# A nanobody against the Drosophila histone RNA hairpin-binding protein

The target is the histone RNA hairpin-binding protein of *Drosophila melanogaster*, possibly only one domain of it. Residues are numbered sequentially along each chain shown.

Target sequence: SSSYTEADPAILSRRQKQIDYGKNTAAYERYVEMVPKDERTRDHPRTPNKYGKYSRRAFDGMVKIWRKSMHIYDPPTQARDTAKDSNSDSDSD

Starting nanobody: QVQLVESGGGLVRPGGSLRLSCAASGSISSFNALGWYRQAPGKQRELVARIIGRGHIDYADSVKGRFTISRDNAKNAVYLQMNSLKPEDTAVYYCNAIRVIGGAEDYWGQGTQVTVSS

Structure prediction before any mutation:
């Protein structure tokens, strides 16, 4: 791997859990159905790159922004999600 | 830095109609979602209608067939035509716009009161 990518297994595992939590939502299911991958542009939400060289705070911020943008795709009957989509991470980074 | 300003609310009798307007201070063509939400006293804010992307439209079940959302990009405006109004439609109606580029920007208007009463 290059020196420009994250390789620490503990960091990658925590980041993958954050990504999985965001993908395991009705909004994400609707998003992938409505916007096929080959039609996506920079104006569409993009899953954070877990291999990027970011501080923990920077990556957590990227996840937060990504999760916020998914609200565009919430099912019409779902209350606006304002809480509890962030996980406490017990790892020391 | 987009401002959204709602207008068109008021008092109307059951069965009546109102048209809400939302004027944006900038281009609305860049927004990924444009919508109307409402909040009645003691209730959570709920989706009424939303345009996503190129034209996918969501409606709350309670308003389907009675309300129509539309947009006019040239005028930077979003509209909600509300027909066959019922007392349960009484609420403050808010315009909302979301833009993904530049970090998931979420804009809200100040709200406009709609009261449906005899």
């Amino acid at each position: 791997s290059s020196s420009y990518t994250e390789a620490d297994p503990a960091i990658l595992s925590r980041r993958q859990k954050q990504i999985d939590y965001g993908k395991n939502t009705a909004a994400y299911e609707r998003y992938v159905e409505m916007v096929p991958k080959d039609e996506r542009t920079r104006d569409h939400p993009r899953t954070p790159n877990k291999y990027g060289k970011y501080s923990r705070r920077a990556f957590d911020g990227m996840v937060k922004i990504w999760r916020k943008s998914m609200h565009i795709y919430d099912p019409p009957t779902q209350a606006r999600d304002t809480a509890k989509d962030s996980n406490s991470d017990s790892d020391s980074d | 830095q987009v401002q959204l300003v709602e207008s068109g609310g008021g008092l109307v009798r059951p069965g009546g109609s109102l048209r809400l307007s939302c004027a944006a201070s900038g281009s609305i063509s860049s927004f990924n979602a444009l919508g109307w939400y409402r909040q009645a006293p003691g209730k959570q804010r709920e989706l009424v209608a939303r345009i996503i992307g190129r034209g996918h439209i969501d409606y709350a079940d309670s308003v389907k067939g009675r309300f129509t959302i539309s947009r006019d990009n040239a005028k930077n405006a979003v509209y909600l035509q509300m027909n066959s109004l019922k007392p349960e439609d009484t609420a403050v109606y808010y315009c909302n716009a979301i833009r993904v580029i530049g970090g998931a920007e979420d804009y809200w208007g100040q709200g406009t009161q709609v009261t449906v009463s005899s």

Nothing here was tested at the bench: the structures and the effects on binding alike are a model's predictions.

## Variant 1: positions 101 and 104

The mutations were isoleucine 101 to arginine and alanine 104 to leucine, both in CDR3. In the starting design, Ile101 packed on the target's Arg42. Ala104 packed on the target's Lys68 and Ser69 and made a backbone hydrogen bond to Lys68.

The variant is predicted to strengthen binding, and it became the best design so far. Leu104 still packed on Lys68 and Ser69, though without the hydrogen bond, while Arg101 only grazed the target's Asp43. Ala33 in CDR1 lost its packing on Ile72. The larger nonpolar side chain at 104 may cover more of the target, but the two mutations were not separated.

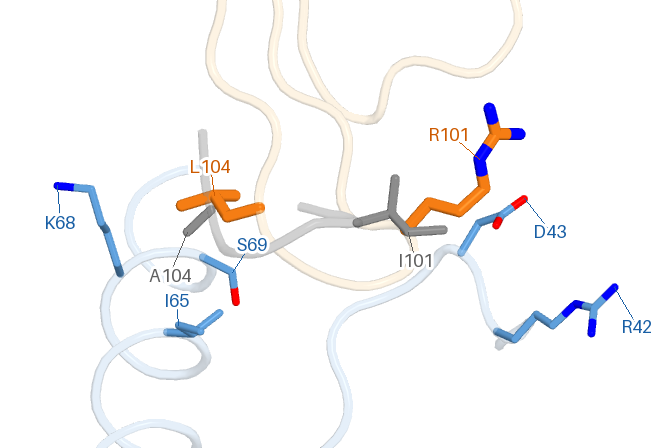
Isoleucine 101 to arginine and alanine 104 to leucine, near the target's Arg42, Asp43, Lys68 and Ser69; old side chains are gray, new ones orange and target residues blue. Throughout, dashed lines are the polar contacts of just the one model drawn; only those that persist from model to model count as bonds in the text.

## Variant 2: positions 32, 52 and 56

Three mutations came together: asparagine 32 to lysine in CDR1, and isoleucine 52 to leucine and histidine 56 to isoleucine in CDR2. Asn32 used its side chain to hydrogen-bond to the backbone of the target's Asp43. Ile52 packed on Met34 and Tyr73, and His56 packed on Met34 and hydrogen-bonded to Arg30.

Predicted affinity fell sharply, so the best design stayed as it was. The model could not place this variant reliably, leaving no new contacts to read. One plausible cost is the hydrogen bond to Arg30, which isoleucine 56 cannot make.

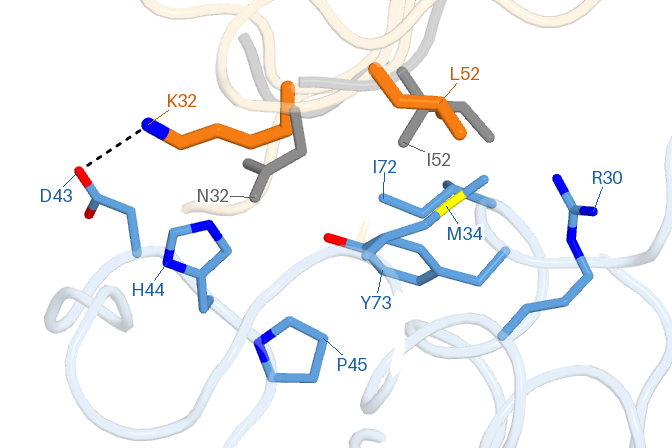
Asparagine 32 to lysine and isoleucine 52 to leucine, near the target's Met34, Asp43 and Tyr73.

## Variant 3: positions 52 and 58

Here the mutations were isoleucine 52 to phenylalanine and aspartate 58 to tyrosine, both in CDR2. Ile52 sat against the target's Met34 and Tyr73. Asp58 formed a salt bridge with Arg30 and packed on Pro76.

This variant ranks far worse than the best design, which was kept. No dependable pose emerged. Tyrosine carries no negative charge to pair with Arg30, which probably contributed; the share due to phenylalanine 52 is unknown.

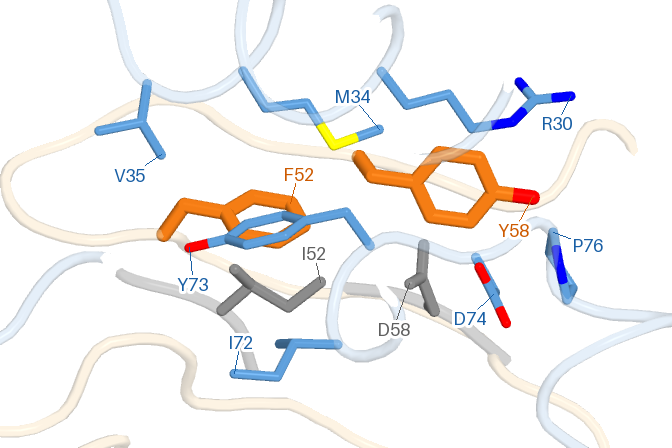
Isoleucine 52 to phenylalanine and aspartate 58 to tyrosine, near the target's Arg30, Met34, Tyr73 and Pro76.

## Variant 4: positions 32 and 100

Asparagine 32 to valine in CDR1 was paired with valine 100 to histidine in CDR3. Asn32 held the backbone of the target's Asp43 through a side-chain hydrogen bond, and Val100 packed on Pro45.

The pair is predicted to weaken binding greatly, and the best design was unchanged. Its placement was too uncertain to show what replaced the old contacts. Valine 32 has no polar group for the Asp43 hydrogen bond, a likely loss, though histidine 100 could matter as much.

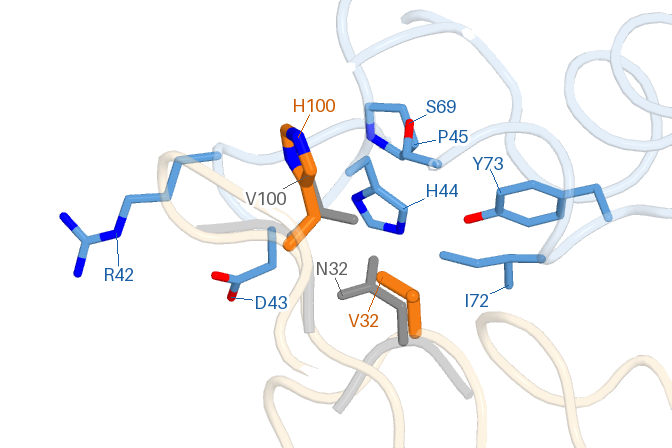
Asparagine 32 to valine and valine 100 to histidine, near the target's Asp43, His44 and Pro45.

## Variant 5: positions 58 and 100

The mutations were aspartate 58 to proline in CDR2 and valine 100 to phenylalanine in CDR3. Asp58 paired its charge with the target's Arg30 and also lay against Pro76. Val100 packed on Pro45.

Predicted affinity was far lower, and the variant was not carried forward. The model gave no trustworthy view of the altered interface. Proline is uncharged, so the salt bridge with Arg30 could not survive; whether the bulk of phenylalanine 100 also hurt cannot be told from this pair.

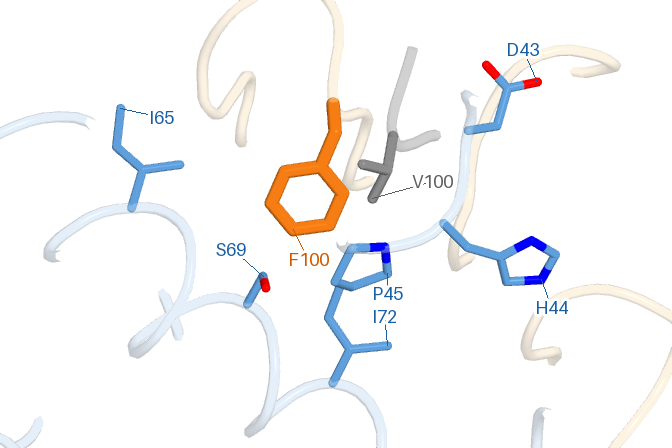
Valine 100 to phenylalanine, near the target's Asp43, Pro45 and Ser69.

## Variant 6: positions 52 and 101

Isoleucine 52 to lysine in CDR2 came with arginine 101 to lysine in CDR3. Ile52 packed on the target's Met34 and Tyr73, whereas Arg101 made only slight contact with Asp43.

The result was a large drop in predicted affinity, and the best design stayed in place. Again the pose was unreliable. Lysine 52 would bring a positive charge to a spot where a nonpolar side chain had met Met34, a plausible penalty. Arginine to lysine keeps the charge, so its part is harder to explain.

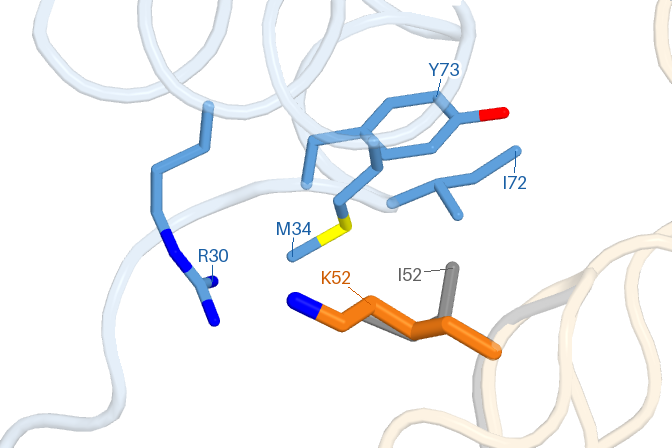
Isoleucine 52 to lysine, near the target's Arg30, Met34 and Tyr73, with the variant laid onto the earlier design's pose.

## Variant 7: positions 50 and 101

This variant carried arginine 50 to tryptophan in CDR2 and arginine 101 to asparagine in CDR3. The side chain of Arg50 hydrogen-bonded to the backbone of the target's Ile72 and Asp74, despite lying close to the like-charged Arg30. Arg101 scarcely met Asp43.

It ranks far worse, so the best design was retained. The new contacts could not be resolved. Tryptophan is bulky and uncharged, a poor stand-in for an arginine making two such hydrogen bonds, but the change at 101 may also have contributed.

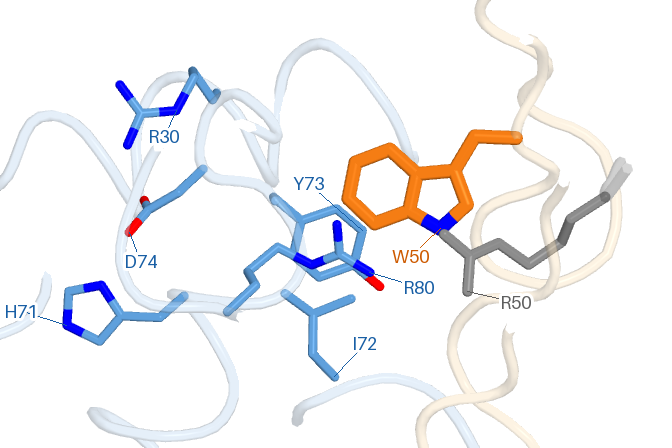
Arginine 50 to tryptophan, near the target's Arg30, Ile72 and Asp74.

## Variant 8: positions 52 and 101

The mutations were isoleucine 52 to leucine and arginine 101 to serine. Ile52 rested on the target's Met34 and Tyr73; Arg101 had just a marginal contact with Asp43.

Binding is predicted to weaken severely, and the best design did not change. With no settled pose, the contacts do not explain the size of the drop. Leucine is as nonpolar as isoleucine and much the same size, while serine removes a positive charge near Asp43. Either mutation, or both, could be responsible.

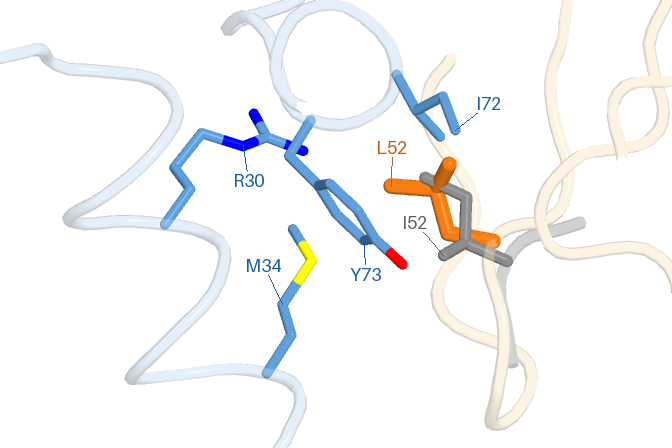
Isoleucine 52 to leucine, near the target's Met34, Ile72 and Tyr73.

## Variant 9: positions 50 and 58

In CDR2, arginine 50 became aspartate and aspartate 58 became tyrosine. Arg50 hydrogen-bonded through its side chain to the backbone of the target's Ile72 and Asp74, and Asp58 held Arg30 in a salt bridge while packing on Pro76.

The variant ranks worse, and the best design was kept. The binder took up a different pose, in which Asp50 formed a salt bridge with Arg30 and Tyr58 had no steady contact with the target. The negative charge facing Arg30 had in effect moved to position 50, probably at the expense of Arg50's hydrogen bonds.

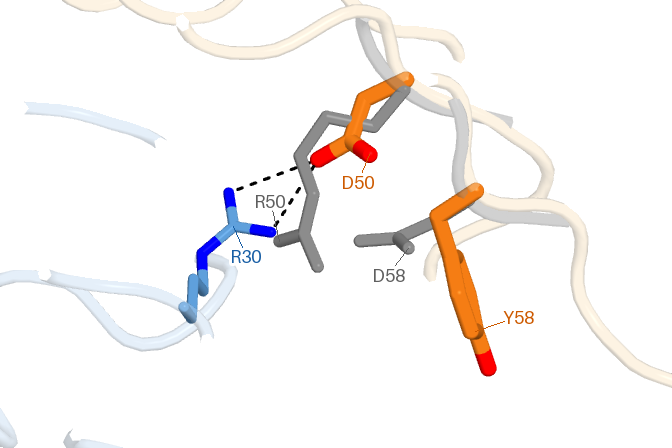
Arginine 50 to aspartate and aspartate 58 to tyrosine, near the target's Arg30, with the earlier binder laid onto the new pose.

## Variant 10: positions 32, 54 and 104

Three mutations were combined: asparagine 32 to proline in CDR1, arginine 54 to valine in CDR2 and leucine 104 to isoleucine in CDR3. Asn32 hydrogen-bonded to the backbone of the target's Asp43, Arg54 had no steady contact, and Leu104 packed on Lys68 and Ser69.

Predicted affinity rose, making this the best design so far. The pose shifted. Pro32 packed on Asp43 and His44, Val54 packed on Glu39, and Ile104 kept its predecessor's contacts. Ser30 in CDR1 gained packing and a backbone hydrogen bond on Thr41, plus a side-chain hydrogen bond to Asp43. These added contacts may outweigh the lost Asn32 bond; no single mutation can claim the gain.

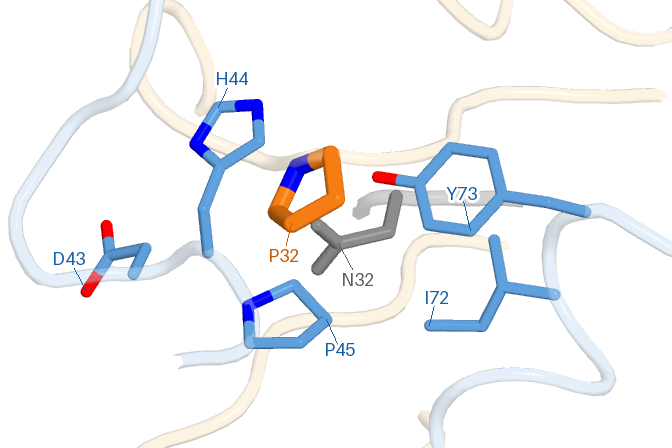
Asparagine 32 to proline, near the target's Asp43, His44 and Tyr73.

## Variant 11: positions 31 and 103

Phenylalanine 31 to tryptophan in CDR1 was joined by glycine 103 to isoleucine in CDR3. Both old residues were peripheral: Phe31 brushed the target's Asp43, and Gly103 brushed Ile65.

The pair is predicted to strengthen binding, and it replaced the best design so far. Trp31 now packed on Asp43, while Ile103 still made only slight contact with Ile65. Arg99 in CDR3 gained a salt bridge with Asp43. Tryptophan's larger aromatic surface probably helped fill the space beside Asp43, though the contribution of isoleucine 103 remains open.

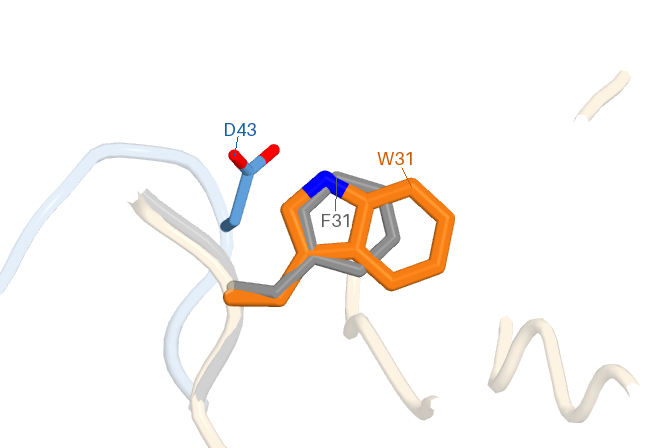
Phenylalanine 31 to tryptophan, near the target's Asp43.

## Variant 12: positions 54, 100 and 101

The mutations were valine 54 to isoleucine, valine 100 to leucine and arginine 101 to glutamine. Val54 packed on the target's Glu39. Val100 packed on Pro45 and Ser69 and shared a backbone-to-backbone hydrogen bond with Asp43. Arg101 now formed a salt bridge with Asp43 and packed on it and on Arg42, a neighbor of like charge.

Predicted affinity fell steeply, leaving the best design unchanged. Ile54 lost steady contact, and Leu100 packed on Asp43, His44, Pro45 and Ser69 without the backbone bond. Gln101 kept a hydrogen bond to Asp43, and Ser30 lost its contacts with Thr41 and Asp43. Glutamine's lack of charge may be part of the cost.

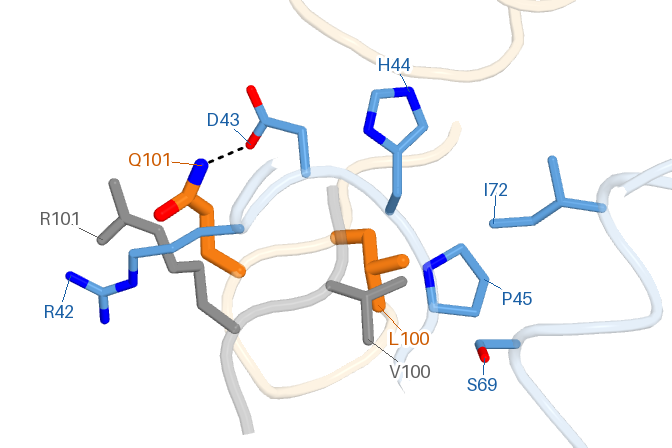
Valine 100 to leucine and arginine 101 to glutamine, near the target's Arg42, Asp43, Pro45 and Ser69.

## Variant 13: positions 32 and 101

Proline 32 to asparagine was tried with arginine 101 to serine. Pro32 packed on the target's Asp43 and His44. Arg101 packed on Arg42 and Asp43 and held Asp43 in a salt bridge.

The variant ranks far worse and was set aside. Asn32 hydrogen-bonded to the Asp43 backbone, but Ser101 had no steady contact, and Ser30 lost its hold on Thr41 and Asp43. Serine is short and uncharged, so the missing salt bridge is a likely factor, alongside the change at 32.

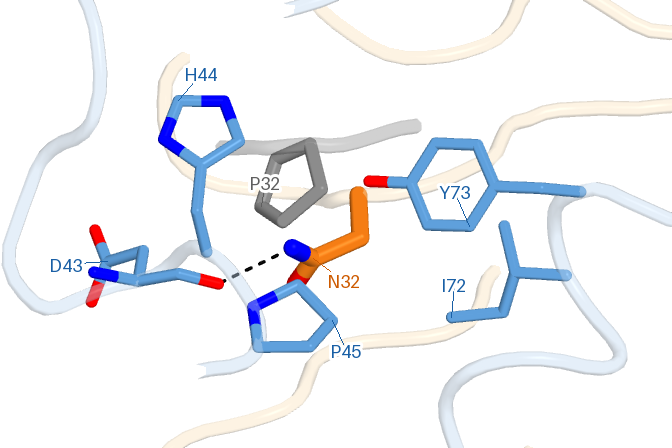
Proline 32 to asparagine, near the target's Asp43, His44 and Tyr73.

## Variant 14: positions 30, 32 and 56

This variant combined serine 30 to arginine, proline 32 to asparagine and histidine 56 to arginine. Ser30 made a backbone hydrogen bond to the target's Thr41, packed on it, and hydrogen-bonded to Asp43. Pro32 packed on Asp43 and His44, and His56 on Met34.

Binding is predicted to be much weaker, so the best design stood. The model offered no pose firm enough to interpret. Two added arginines bring considerable bulk and charge, which may have disturbed the close packing, but the contacts cannot confirm it.

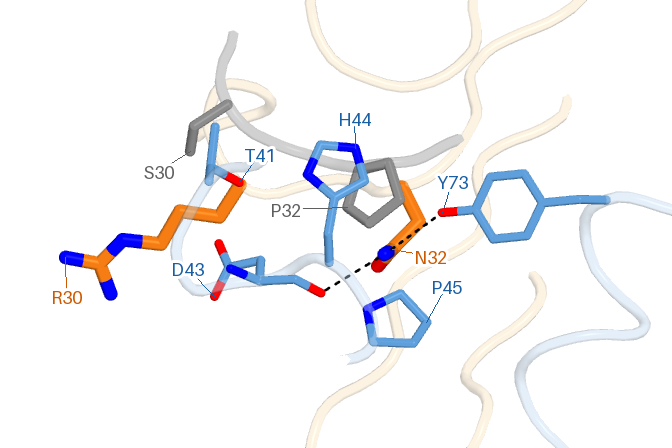
Serine 30 to arginine and proline 32 to asparagine, near the target's Thr41, Asp43 and His44.

## Variant 15: positions 98 and 104

In CDR3, isoleucine 98 became methionine and isoleucine 104 became aspartate. Ile98 packed on the target's Ile72, and Ile104 on Lys68 and Ser69.

Predicted affinity was far lower, and the best design was retained. Met98 still packed on Ile72, but Asp104 had only a faint contact with Lys68. Ser30 lost its Thr41 contacts and Pro32 its packing on His44. The small, charged aspartate probably could not replace isoleucine's nonpolar packing, even with the oppositely charged Lys68 nearby.

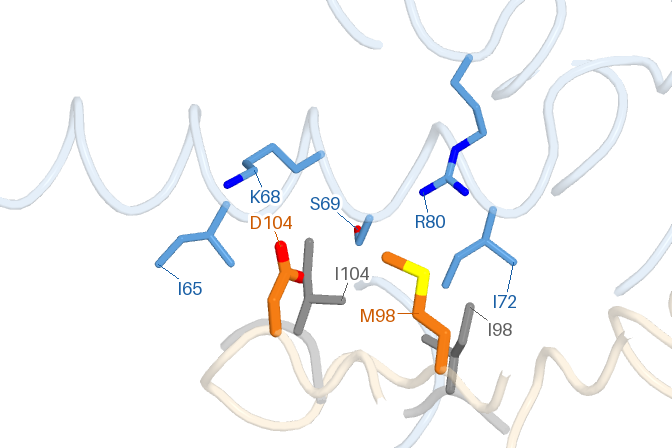
Isoleucine 98 to methionine and isoleucine 104 to aspartate, near the target's Lys68, Ser69 and Ile72.

## Variant 16: positions 30 and 98

The mutations were serine 30 to aspartate in CDR1 and isoleucine 98 to leucine in CDR3. Ser30 was bound to the target's Thr41 and Asp43 by hydrogen bonds and packed on Thr41. Ile98 packed on Ile72.

This variant ranks worse, and the best design did not change. Leu98 kept its packing on Ile72, whereas Asp30 made only weak contact with Thr41, Asp43 and His44. Placing a second negative charge near Asp43 is a reasonable explanation, though leucine 98 cannot be excluded.

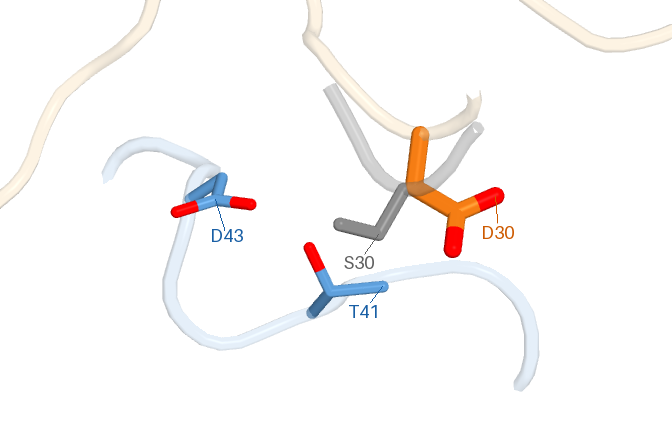
Serine 30 to aspartate, near the target's Thr41 and Asp43.

## Variant 17: positions 59 and 99

Tyrosine 59 to tryptophan in CDR2 accompanied arginine 99 to aspartate in CDR3. Tyr59 had no steady contact with the target. Arg99 packed on Asp43 and formed a salt bridge with it.

Predicted affinity dropped heavily, and the variant was not adopted. Its pose was too doubtful to yield new contacts. Aspartate 99 would set like charge against Asp43 where opposite charges had met, which is the likeliest reason, although tryptophan 59 was not tested apart.

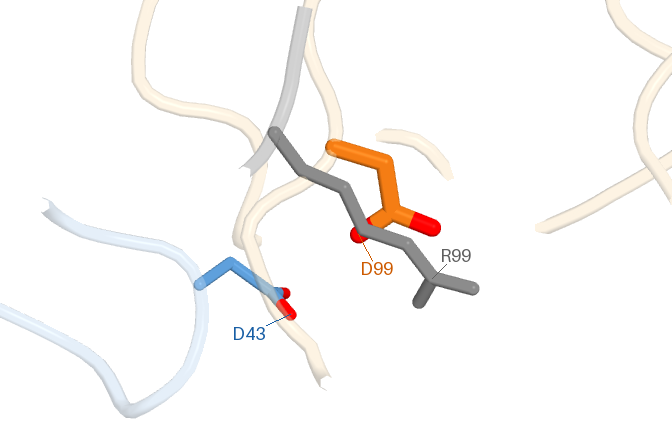
Arginine 99 to aspartate, near the target's Asp43, with the variant laid onto the earlier design's pose.

## Variant 18: positions 32 and 33

Two neighbors in CDR1 changed: proline 32 to asparagine and alanine 33 to arginine. Pro32 packed on the target's Asp43 and His44, and Ala33 just touched Ile72.

The variant is predicted to weaken binding greatly, so the best design remained. Asn32 hydrogen-bonded to Tyr73 and to the backbone of Asp43; Arg33 packed on Ile72 and hydrogen-bonded to its backbone. Elsewhere, Ser30 packed on Asp43, Arg50 packed on Pro76, and Val54 gained a backbone-to-backbone hydrogen bond with Met34. Against that, Ser30 lost its backbone bond to Thr41, Arg50 its bond to the Ile72 backbone, and Asp58 its salt bridge with Arg30. The large Arg33 may have displaced these established contacts.

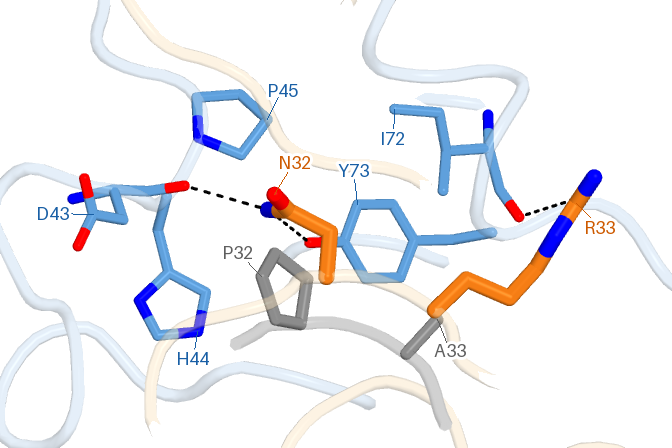
Proline 32 to asparagine and alanine 33 to arginine, near the target's Asp43, His44, Ile72 and Tyr73.

## Variant 19: positions 54, 98 and 101

The mutations were valine 54 to arginine, isoleucine 98 to asparagine and arginine 101 to threonine. Val54 packed on the target's Glu39 and Ile98 on Ile72. Arg101 packed on Arg42 and Asp43, with a salt bridge to Asp43.

It ranks far worse than the best design, which was kept. Arg54 added a salt bridge to its packing on Glu39, and Asn98 still packed on Ile72. Thr101 packed on Asp43 only, and Ser30 lost its Thr41 contacts. Uncharged threonine cannot replace the salt bridge at 101, a probable cost that the new one at 54 did not offset.

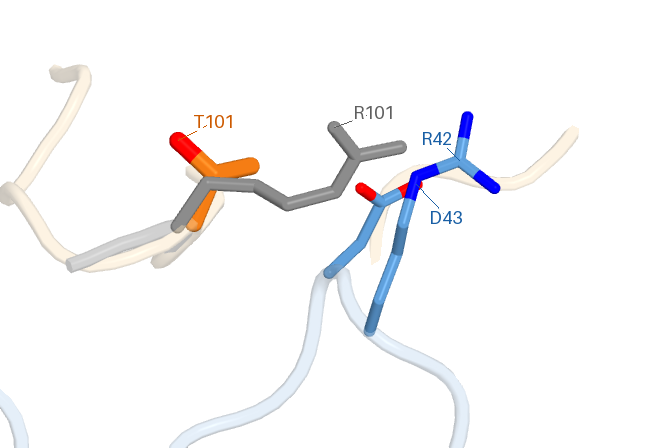
Arginine 101 to threonine, near the target's Arg42 and Asp43.

## The final design

Variant 11 remained the best design overall, and its predicted affinity is far higher than that of the starting nanobody. It carries seven mutations' worth of change at six positions beyond the original: Trp31, Pro32, Val54, Arg101, Ile103 and Ile104.

Final sequence: QVQLVESGGGLVRPGGSLRLSCAASGSISSWPALGWYRQAPGKQRELVARIIGVGHIDYADSVKGRFTISRDNAKNAVYLQMNSLKPEDTAVYYCNAIRVRGIIEDYWGQGTQVTVSS

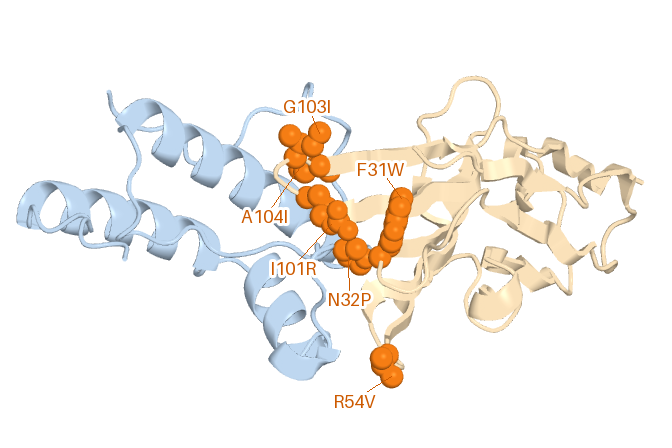
The whole final complex, with the target pale blue, the binder pale orange and the side chains that differ from the start shown as orange spheres.

## What this target wants from a binder

The predictions favor a binder that surrounds the target's Asp43 with positive charge and close packing. Arg99 and Arg101 both form salt bridges with it, and every replacement tried at either position ranked far worse, though always alongside another mutation. Trp31 and Pro32 add packing there, while Ser30 reaches both Asp43 and Thr41. Aspartate at 30 or 99 is best avoided.

In CDR2, the predictions favor keeping Asp58 for its salt bridge with the target's Arg30 and Arg50 for its hydrogen bonds to the backbone of Ile72 and Asp74. Ile52 suits the surface formed by Met34 and Tyr73; leucine, phenylalanine and lysine all appeared in variants that ranked far worse. His56 packs on Met34, and a modest nonpolar residue at 54 can pack on Glu39.

In CDR3, nonpolar side chains are favored at 98, 100 and 104, facing Ile72, Pro45 with Ser69, and Lys68 with Ser69. Valine at 100 outranked the variants with histidine, phenylalanine or leucine, and aspartate at 104 is a poor prospect. Retaining a contact was not enough: methionine, leucine and asparagine at 98 all still packed on Ile72 in variants that ranked worse.

Because every variant changed at least two positions, these preferences are safest read as a set. Single mutations at 32, 52, 98 and 101 would show which of them matter most.